Side-chain replacements in an antibody Fv against a bacterial thioesterase domain-containing protein

The starting design was an antibody Fv, modelled against strands and adjoining loops of a bacterial thioesterase domain-containing protein. Nothing was assayed; all structures and binding effects were computed.

Target: MSNDIMNYLDKDRFAAFVGIKLVEVKPGYAIARLEITDDHLNAVNIVQGGVIFTLADFAFAAASNSHGQVSLGINANISYFQPPQGKIITAIAKEVFINKKIASYNVEIFDEDEKIIARFTGMVYRKKDELPID

Starting design: VH: QVQLVQSGAEVKKPGASVKVSCKASGYTFTYTDIHWVRQAPGQGLEWMGYIDPYYGETKYNEKFKGKATMTSDTSASTAYMELSSLRSDDTAVYYCARNRFSATGLGYWGQGTTVTVSS VL: DIVMTQSPSTLSASVGDRVTITCKASQSVSNELAWYQQKPGKAPKLLISDATRLRSGVPSRFSGSGSGTEFTLTISSLQPDDFATYFCQQLVSTPYTFGQGTKLEIK

Here is the predicted structure of the unmutated complex.
């Protein structure tokens, strides 16, 4: 675990606004978590799909930038399977492929009972620039 | 149905070694750490360390460095703990356990493996 | 190492009683504390995560409170099935130490 990388990734102001917490980051791997509040619900009191996407996208960004190079999302897709039970949702991002220019990730999203609620896939473009961490 | 199934009881002489297995099922093995916890007869719980099966990374309680070696086989979804140079005070029940995704704590436990060291 | 000290070590109570077990940490563990129940010959069972979050399937008579250095587990109305040993564990820093345990005996 790198505290410098976690501190940098915690500067994501939109993720902070949503209430997303970075739990763990390792090379090509990340865990992010969100406690569901009323502000996350749609008109029928179900977690808004965009909230689940944002959680998955944050974990994806953490995992893809975990190698220290600036990595920018160029593709993302999500499939929603079922609404979460409980008040905690967790996204686990894992690297599928990496080379000098691109990398691909799978993110699975779980409810509080560890049942899968969504799956996200994403691809990044890897820049030569390093993350501004000291 | 998350399940952790451990290898059976072992009786060993002092100086021997033992390797306990912990086979995981019902979840993606590489998503969580596997922890090992010791309980000597009539005693409390003692955290020994964990292994991260994704990287093979380990963290040991300093008390057990050199005594315990934790490994994993991702293709078999199995974690292992080897205890070396066994002594009579290594007699205990050894549990594997995994943490929860959503909260702190060891949410799923193996049934325990009794290791008895006697001459 | 963070020392976790439980009190009392042994507690005798009757069915229906309200029971409180205390766990003190030698330094702050924030809310990263778990409570376990263990019956003889069985693996521990996680009851409470994050100091206060009851695990699914655990009876609502169990509750946890506290943060920082002092935590309590409360059983609001003791049932015969609650006879067991209870452990706290901090998960803020390695080694992830347990309290020494509290044996709850039914009078």
């Amino acid at each position: 675990m790198s505290n410098d990388i976690m501190n940098y990734l915690d500067k994501d102001r939109f993720a902070a606004f949503v209430g997303i917490k970075l739990v763990e980051v390792k090379p090509g791997y990340a865990i992010a978590r969100l406690e569901i509040t009323d502000d996350h619900l749609n008109a029928v009191n179900i977690v808004q799909g965009g909230v689940i996407f944002t959680l998955a996208d944050f974990a994806f960004a953490a995992a893809s930038n975990s190698h220290g190079q600036v990595s920018l999302g160029i593709n993302a897709n999500i499939s929603y399977f079922q609404p979460p039970q409980g008040k905690i949702i967790t996204a686990i991002a894992k690297e599928v492929f990496i080379n000098k220019k691109i990398a691909s990730y799978n993110v699975e999203i779980f409810d509080e009972d560890e049942k899968i609620i969504a799956r996200f896939t994403g691809m990044v473009y890897r820049k030569k620039d390093e993350l501004p961490i000291d | 149905q998350v399940q952790l199934v451990q290898s059976g009881a072992e009786v060993k002489k002092p100086g021997a070694s033992v390797k306990v297995s912990c086979k995981a099922s019902g979840y993606t093995f590489t998503y969580t750490d596997i922890h090992w916890v010791r309980q000597a007869p009539g005693q409390g719980l003692e955290w020994m360390g964990y292994i991260d099966p994704y990287y093979g990374e380990t963290k040991y309680n300093e008390k057990f460095k050199g005594k315990a070696t934790m490994t994993s086989d991702t293709s078999a979804s199995t974690a292992y703990m080897e205890l070396s140079s066994l002594r009579s005070d290594d007699t205990a029940v050894y549990y594997c356990a995994r943490n929860r995704f959503s909260a702190t704590g060891l949410g799923y436990w193996g049934q325990g493996t009794t290791v008895t060291v006697s001459s | 190492d963070i020392v976790m000290t439980q009190s009392p070590s042994t507690l005798s109570a009757s069915v229906g009683d309200r029971v409180t077990i205390t766990c003190k940490a030698s330094q702050s563990v924030s809310n990263e504390l778990a409570w376990y129940q263990q019956k003889p010959g069985k693996a521990p069972k996680l009851l409470i995560s994050d100091a206060t979050r009851l695990r699914s399937g655990v009876p609502s008579r169990f509750s946890g409170s506290g943060s920082g250095t002092e935590f309590t587990l409360t059983i609001s109305s003791l049932q015969p099935d609650d006879f067991a040993t209870y452990f706290c564990q901090q998960l803020v820093s390695t080694p992830y130490t347990f309290g020494q345990g509290t044996k709850l005996e039914i009078k």

Binder residues are marked HC (heavy chain) or LC (light chain), and unmarked residues belong to the target. Numbering is sequential along each chain, not by an antibody scheme.

In CDR-H3, HC Phe101 lay against Thr90, Ile92, Phe110 and Glu114. HC Arg98, HC Arg100 and LC Arg53 reached the acidic loop spanning Glu112 to Glu114. CDR-H1 sat by Lys94, while CDR-H2 covered Lys26, Pro27 and Tyr29.

Round 1 paired HC T30Q with HC Y31D, and predicted recognition of the target was poorer than in the starting design. In CDR-H1, HC Gln30 lost the threonine's hydrogen bond to Lys94. HC Asp31 formed a salt bridge with that lysine, but gave up the tyrosine's hydrogen bonds and broad packing and put a negative charge near Glu108. Either replacement could have been responsible.

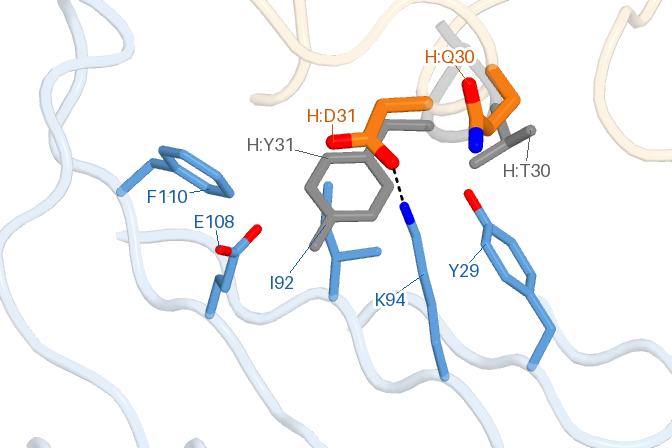
HC T30Q and Y31D near Ile92, Lys94 and Glu108, with old side chains gray, new ones orange and target residues blue. Here and below, any dashes link polar atoms that lie close in one sampled model; the discussion ignores those that don't recur across predictions.

Round 2 combined HC R98N and LC R53I, and binding was expected to decrease sharply. The arginines had supplied salt bridges, from CDR-H3 to Glu114 and from CDR-L2 to Glu35 and Glu112. The variant could not be placed reliably, so lost charge pairing was only a plausible explanation.

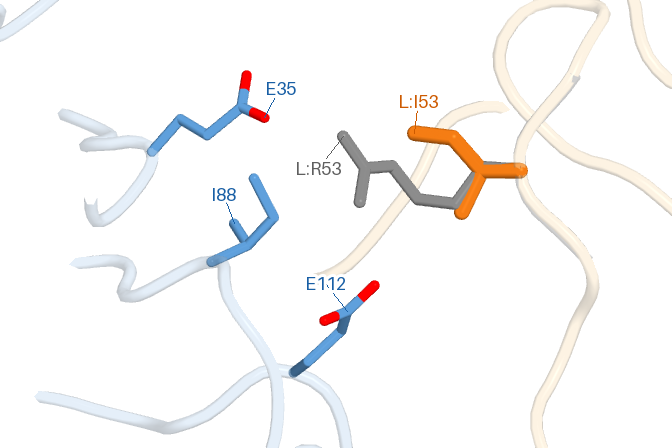
LC R53I laid onto the earlier design's pose, beside Glu35, Ile88 and Glu112.

In round 3, where HC F101M and LC R53Q were made, predicted affinity fell steeply. No trustworthy arrangement of the complex emerged. The ring against Ile92 and Phe110 and the charge facing Glu35 and Glu112 had gone together, so their contributions could not be separated.

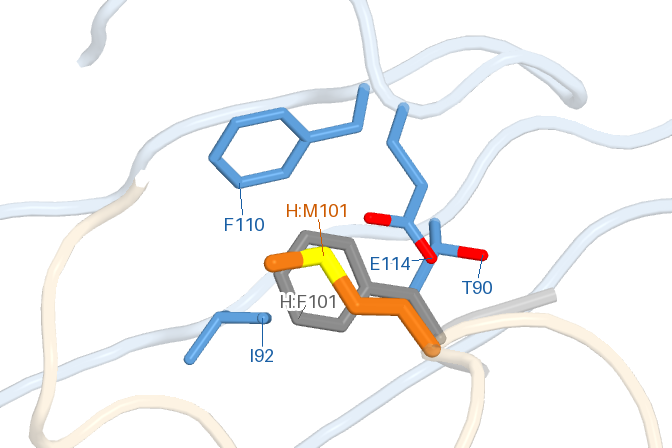
HC F101M among Thr90, Ile92, Phe110 and Glu114.

The HC Y55F variant of round 4, set against the running best, was modelled as a roughly equivalent binder. Removing this CDR-H2 hydroxyl cost a hydrogen bond to the Pro27 backbone, but the ring stayed against Lys26 and Pro27 and added Tyr29, perhaps in compensation. The starting design was retained.

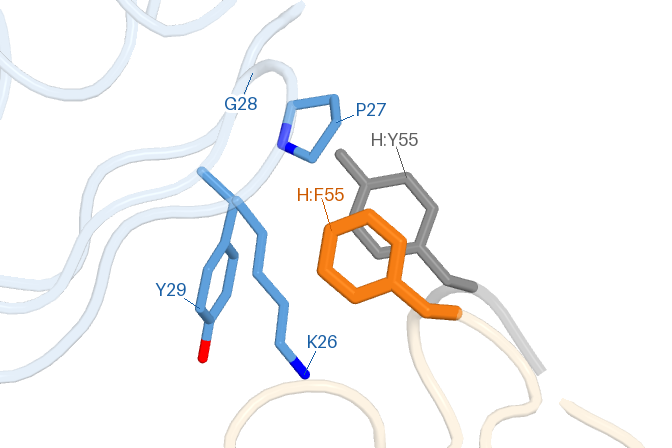
HC Y55F beside Lys26, Pro27 and Tyr29.

With HC Y31N installed in round 5, the Fv was predicted to be a superior binder, and it became the running best. The tyrosine had touched Ile92, Lys94, Glu108 and Phe110 and hydrogen-bonded to Glu108. The asparagine kept the Ile92 contact and hydrogen-bonded to Lys94. A compact, neutral amide may suit this spot because it engages the lysine without repelling Glu108, as aspartate could.

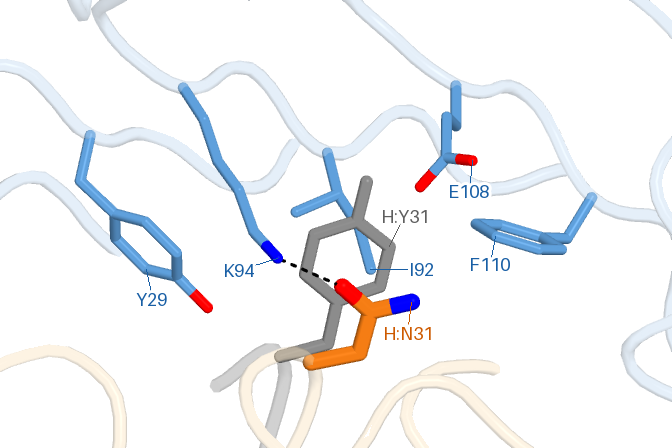
HC Y31N with Tyr29, Ile92, Lys94, Glu108 and Phe110.

Relative to the running best, HC E57R in round 6 seemed to disfavor complex formation in the model. This CDR-H2 glutamate, initially salt-bridged to Lys26, by now only grazed it, and the arginine merely brushed Lys26 and Pro27. Hydrogen bonds appeared elsewhere, and HC Asp33 replaced HC Asp52 as the acid near Glu24. A positive charge beside Lys26 was the likely liability.

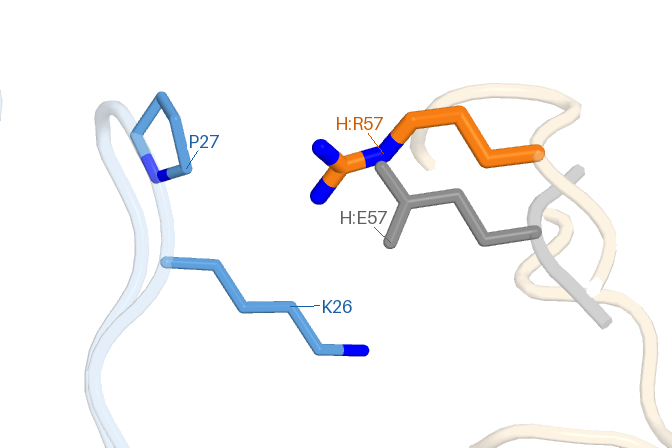
HC E57R near Lys26 and Pro27.

In the HC R98N variant of round 7, predicted recognition about equalled that of the running best, which stayed. The salt bridge to Glu114 disappeared, but HC Arg100 formed one instead and HC Ser102 added hydrogen bonds to the same glutamate. This apparent compensation suggested that the loss in round 2 arose from LC R53I or from the combination.

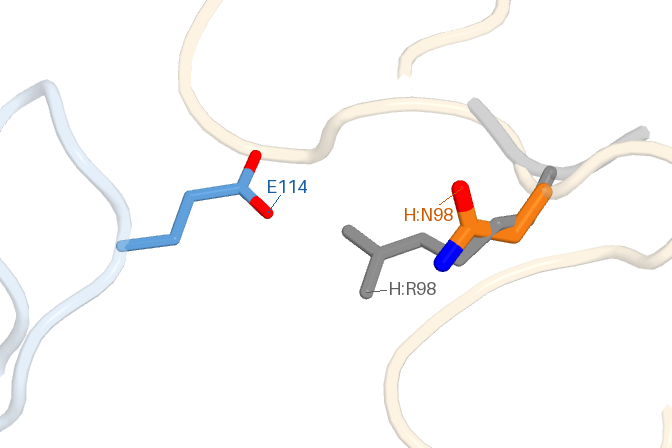
HC R98N beside Glu114.

Round 8 introduced HC R98K, and binding was expected to decrease. Lysine preserved the salt bridge to Glu114, so the contacts did not explain why it fared worse when asparagine had not.

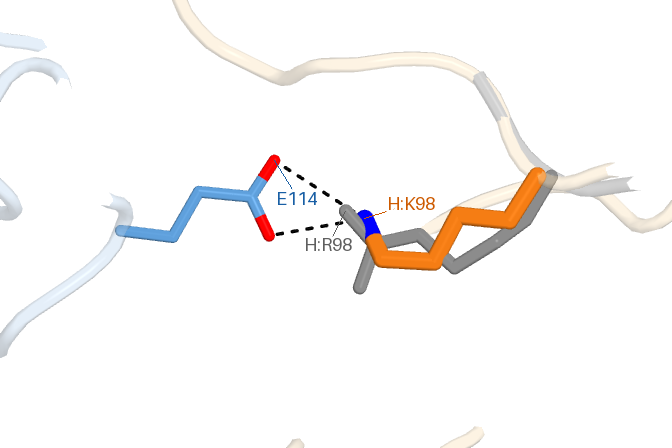
HC R98K beside Glu114.

Where HC R100I was made in round 9, computed affinity climbed, and the replacement was carried forward. The arginine's hydrogen bond to the Glu112 backbone was lost, as was one from HC Ser102, and the isoleucine scarcely reached Glu114. The contacts did not account for the gain; a side chain branched near the backbone may have helped shape CDR-H3.

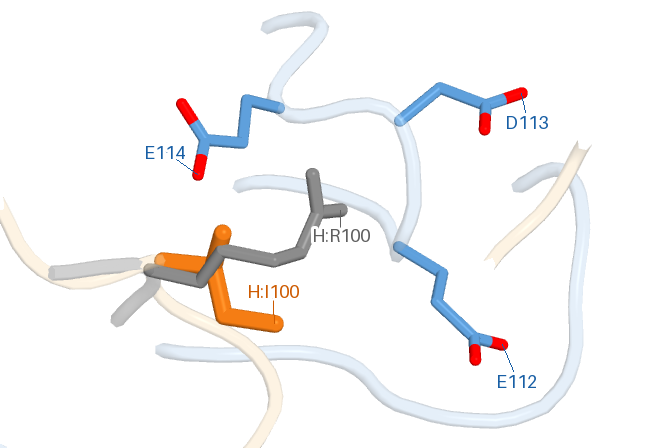
HC R100I by Glu112, Asp113 and Glu114.

The HC A103Y variant of round 10 was predicted to be a weaker binder than the running best. Alanine had only skimmed Arg33, whereas tyrosine rested on Glu112 and hydrogen-bonded to it. However, HC Phe101 lost a backbone hydrogen bond to Thr90 and LC Arg53 left Ile88, suggesting that extra bulk in CDR-H3 disturbed its neighbors.

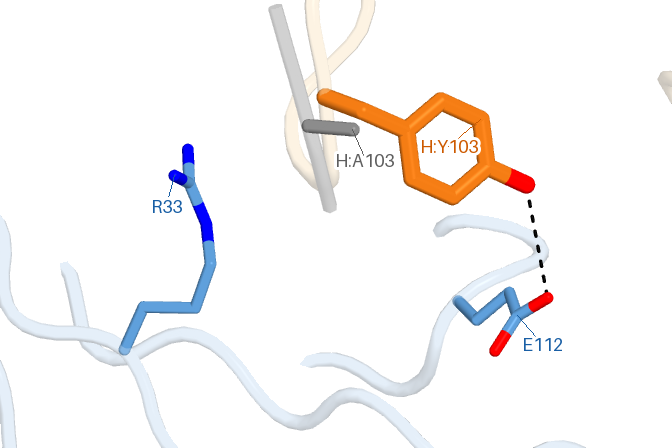
HC A103Y near Arg33 and Glu112.

With HC F101Q and LC R53Y installed in round 11, the model gave an inferior binder. The glutamine kept the backbone hydrogen bonds but no longer packed against Thr90 or Ile92. The tyrosine exchanged the Glu35 salt bridge and Ile88 contact for contacts with Lys87 and Glu112, and HC Tyr108 came away from Glu114. Lost nonpolar packing and lost charge pairing could both have mattered.

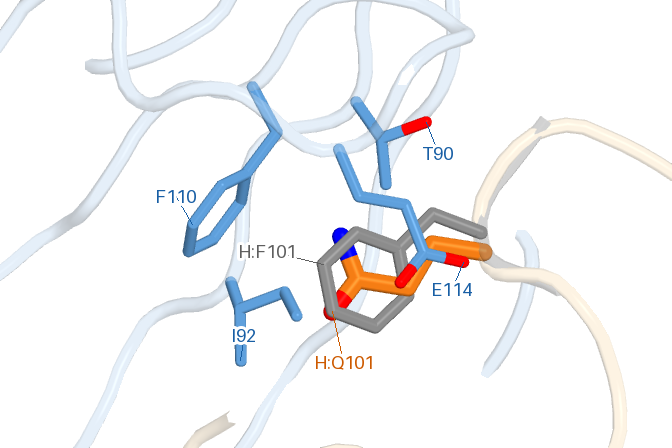
HC F101Q among Thr90, Ile92, Phe110 and Glu114.

In round 12, HC I100L was predicted to disfavor complex formation. Leucine touched Glu114 as lightly as isoleucine had, yet backbone hydrogen bonds were lost from HC Phe101 to Thr90 and Glu114, and from HC Ser102 to Arg33. Moving the branch one carbon outward probably altered how the loop sat.

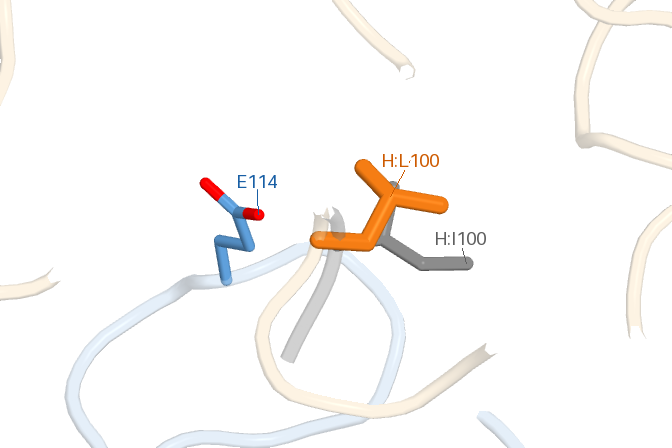
HC I100L beside Glu114.

Round 13 joined HC Y55F with HC F101Y, and predicted recognition improved, making this the running best. HC Phe55 let go of Pro27 while staying against Lys26 and Tyr29. HC Tyr101 reproduced the phenylalanine's packing and backbone hydrogen bonds. Since HC Y55F alone had been neutral in an earlier background, HC F101Y was the likelier contributor, though no new contact explained it.

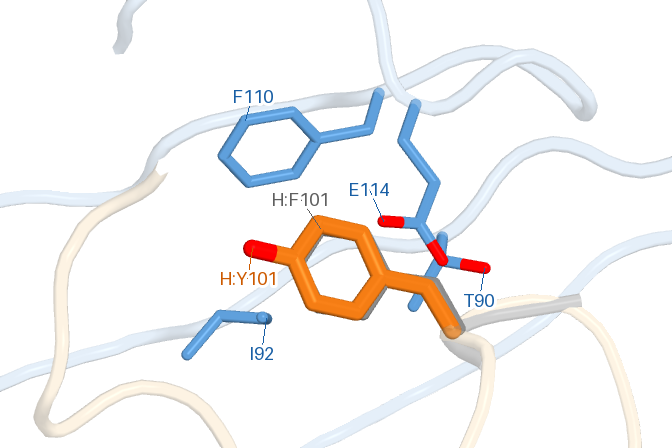
HC F101Y among Thr90, Ile92, Phe110 and Glu114.

Once HC N31I and HC Y101K were made in round 14, binding was expected to drop greatly. The model found no dependable placement for this variant. The pair removed both the amide bonded to Lys94 and the ring covering Ile92 and Phe110, a nonpolar patch where lysine's charge would presumably be costly to bury.

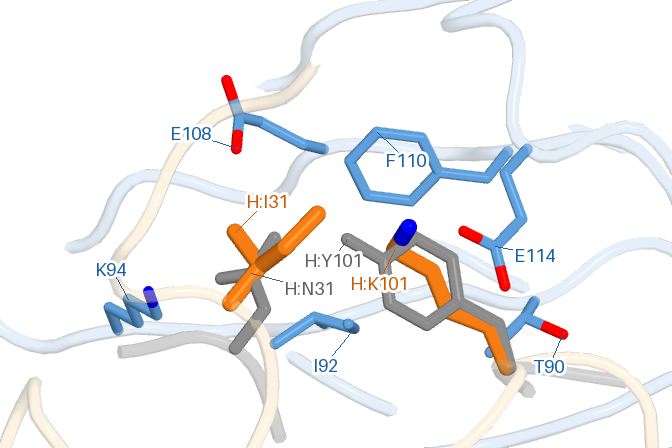
HC N31I and Y101K near Ile92, Lys94, Phe110 and Glu114.

Where HC F55H and HC Y108A were made in round 15, predicted affinity was roughly preserved, and neither was kept. Histidine maintained the packing against Lys26 and Tyr29 and restored the hydrogen bond to the Pro27 backbone. Alanine, at the end of CDR-H3, lost the tyrosine's contact with Glu114, while LC Arg53 regained a salt bridge to Glu112. Gains and losses may have cancelled.

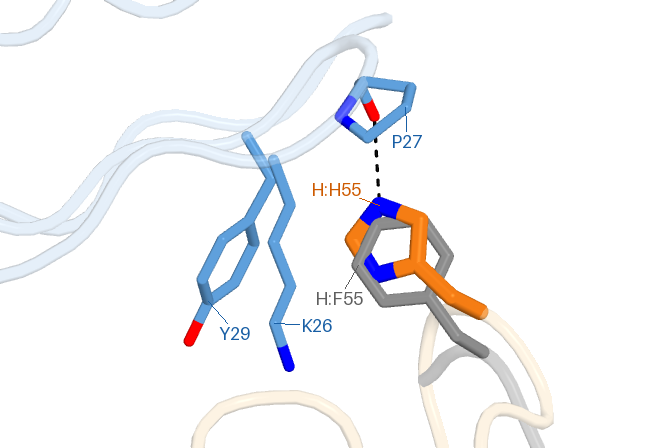
HC F55H beside Lys26, Pro27 and Tyr29.

The HC Y54D variant of round 16, set against the running best, was computed to bind more weakly. The CDR-H2 ring had leaned on Tyr29 and Lys94, whereas aspartate hardly reached Tyr29 and formed no salt bridge with the lysine. The site appeared to need the ring's surface more than a complementary charge.

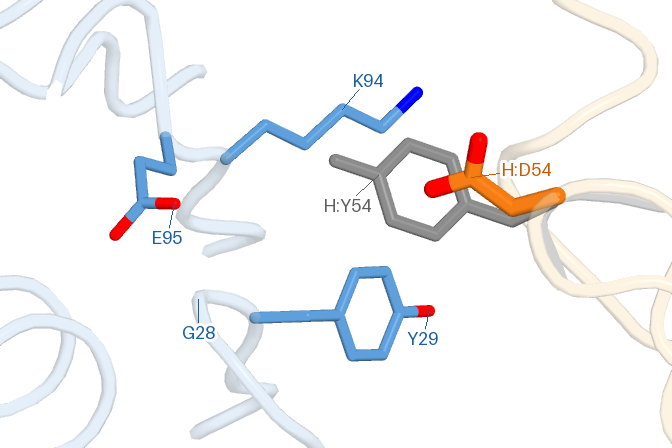
HC Y54D near Tyr29, Lys94 and Glu95.

With HC I100T installed in round 17, the Fv was predicted to be about an equivalent binder, and isoleucine stayed. Both residues made only glancing contact with Arg33 and Glu114, although the variant lost the HC Asn31 backbone hydrogen bond to Tyr29 and the HC Ser102 packing against Glu112. Threonine branches at the same carbon as isoleucine, consistent with shape mattering more here than hydrophobicity.

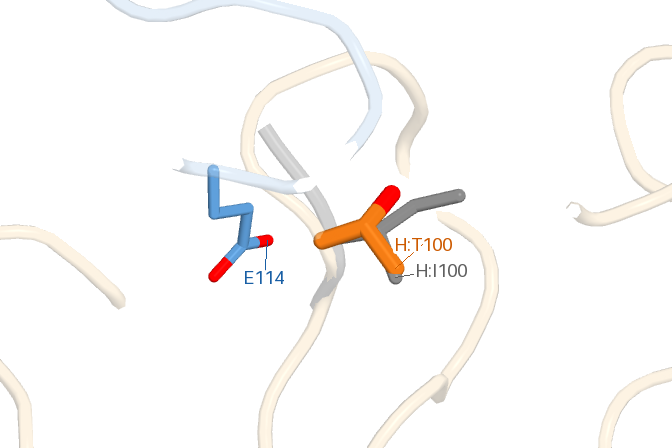
HC I100T beside Glu114.

The best design overall came from round 13 and carried HC Y31N, Y55F, R100I and F101Y. It was predicted to bind far better than the start, with a confidently modelled interface.

Final design: VH: QVQLVQSGAEVKKPGASVKVSCKASGYTFTNTDIHWVRQAPGQGLEWMGYIDPYFGETKYNEKFKGKATMTSDTSASTAYMELSSLRSDDTAVYYCARNIYSATGLGYWGQGTTVTVSS VL: DIVMTQSPSTLSASVGDRVTITCKASQSVSNELAWYQQKPGKAPKLLISDATRLRSGVPSRFSGSGSGTEFTLTISSLQPDDFATYFCQQLVSTPYTFGQGTKLEIK

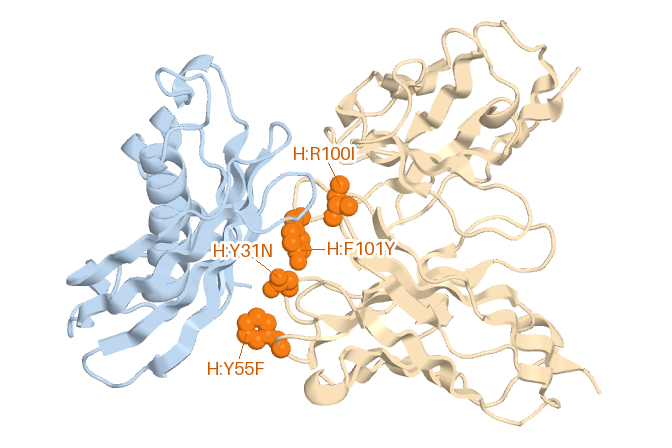
The whole final complex, with the target pale blue, the binder pale orange and side chains that differ from the start as orange spheres.

For this target, the predictions favor an aromatic residue at HC 101, probably best as tyrosine, covering Thr90, Ile92 and Phe110 while its backbone bonds to Arg33, Thr90 and Glu114. They also favor a small neutral amide at HC 31 facing Lys94, a ring at HC 54 against Tyr29 and Lys94, and a beta-branched residue at HC 100, despite its scant contact. Charge appears best matched by an acid at HC 57 near Lys26 and arginine at LC 53 near Glu35, although the latter was only changed in pairs. HC 55 accepted several rings, and HC 98 tolerated asparagine while HC Arg100 was there to reach Glu114.

The predictions argue against aspartate at HC 54 and possibly HC 31, arginine at HC 57, lysine at HC 98, leucine at HC 100 and a bulky ring at HC 103. Every variant lacking the ring at HC 101 or the arginine at LC 53 fared worse, so both are best preserved.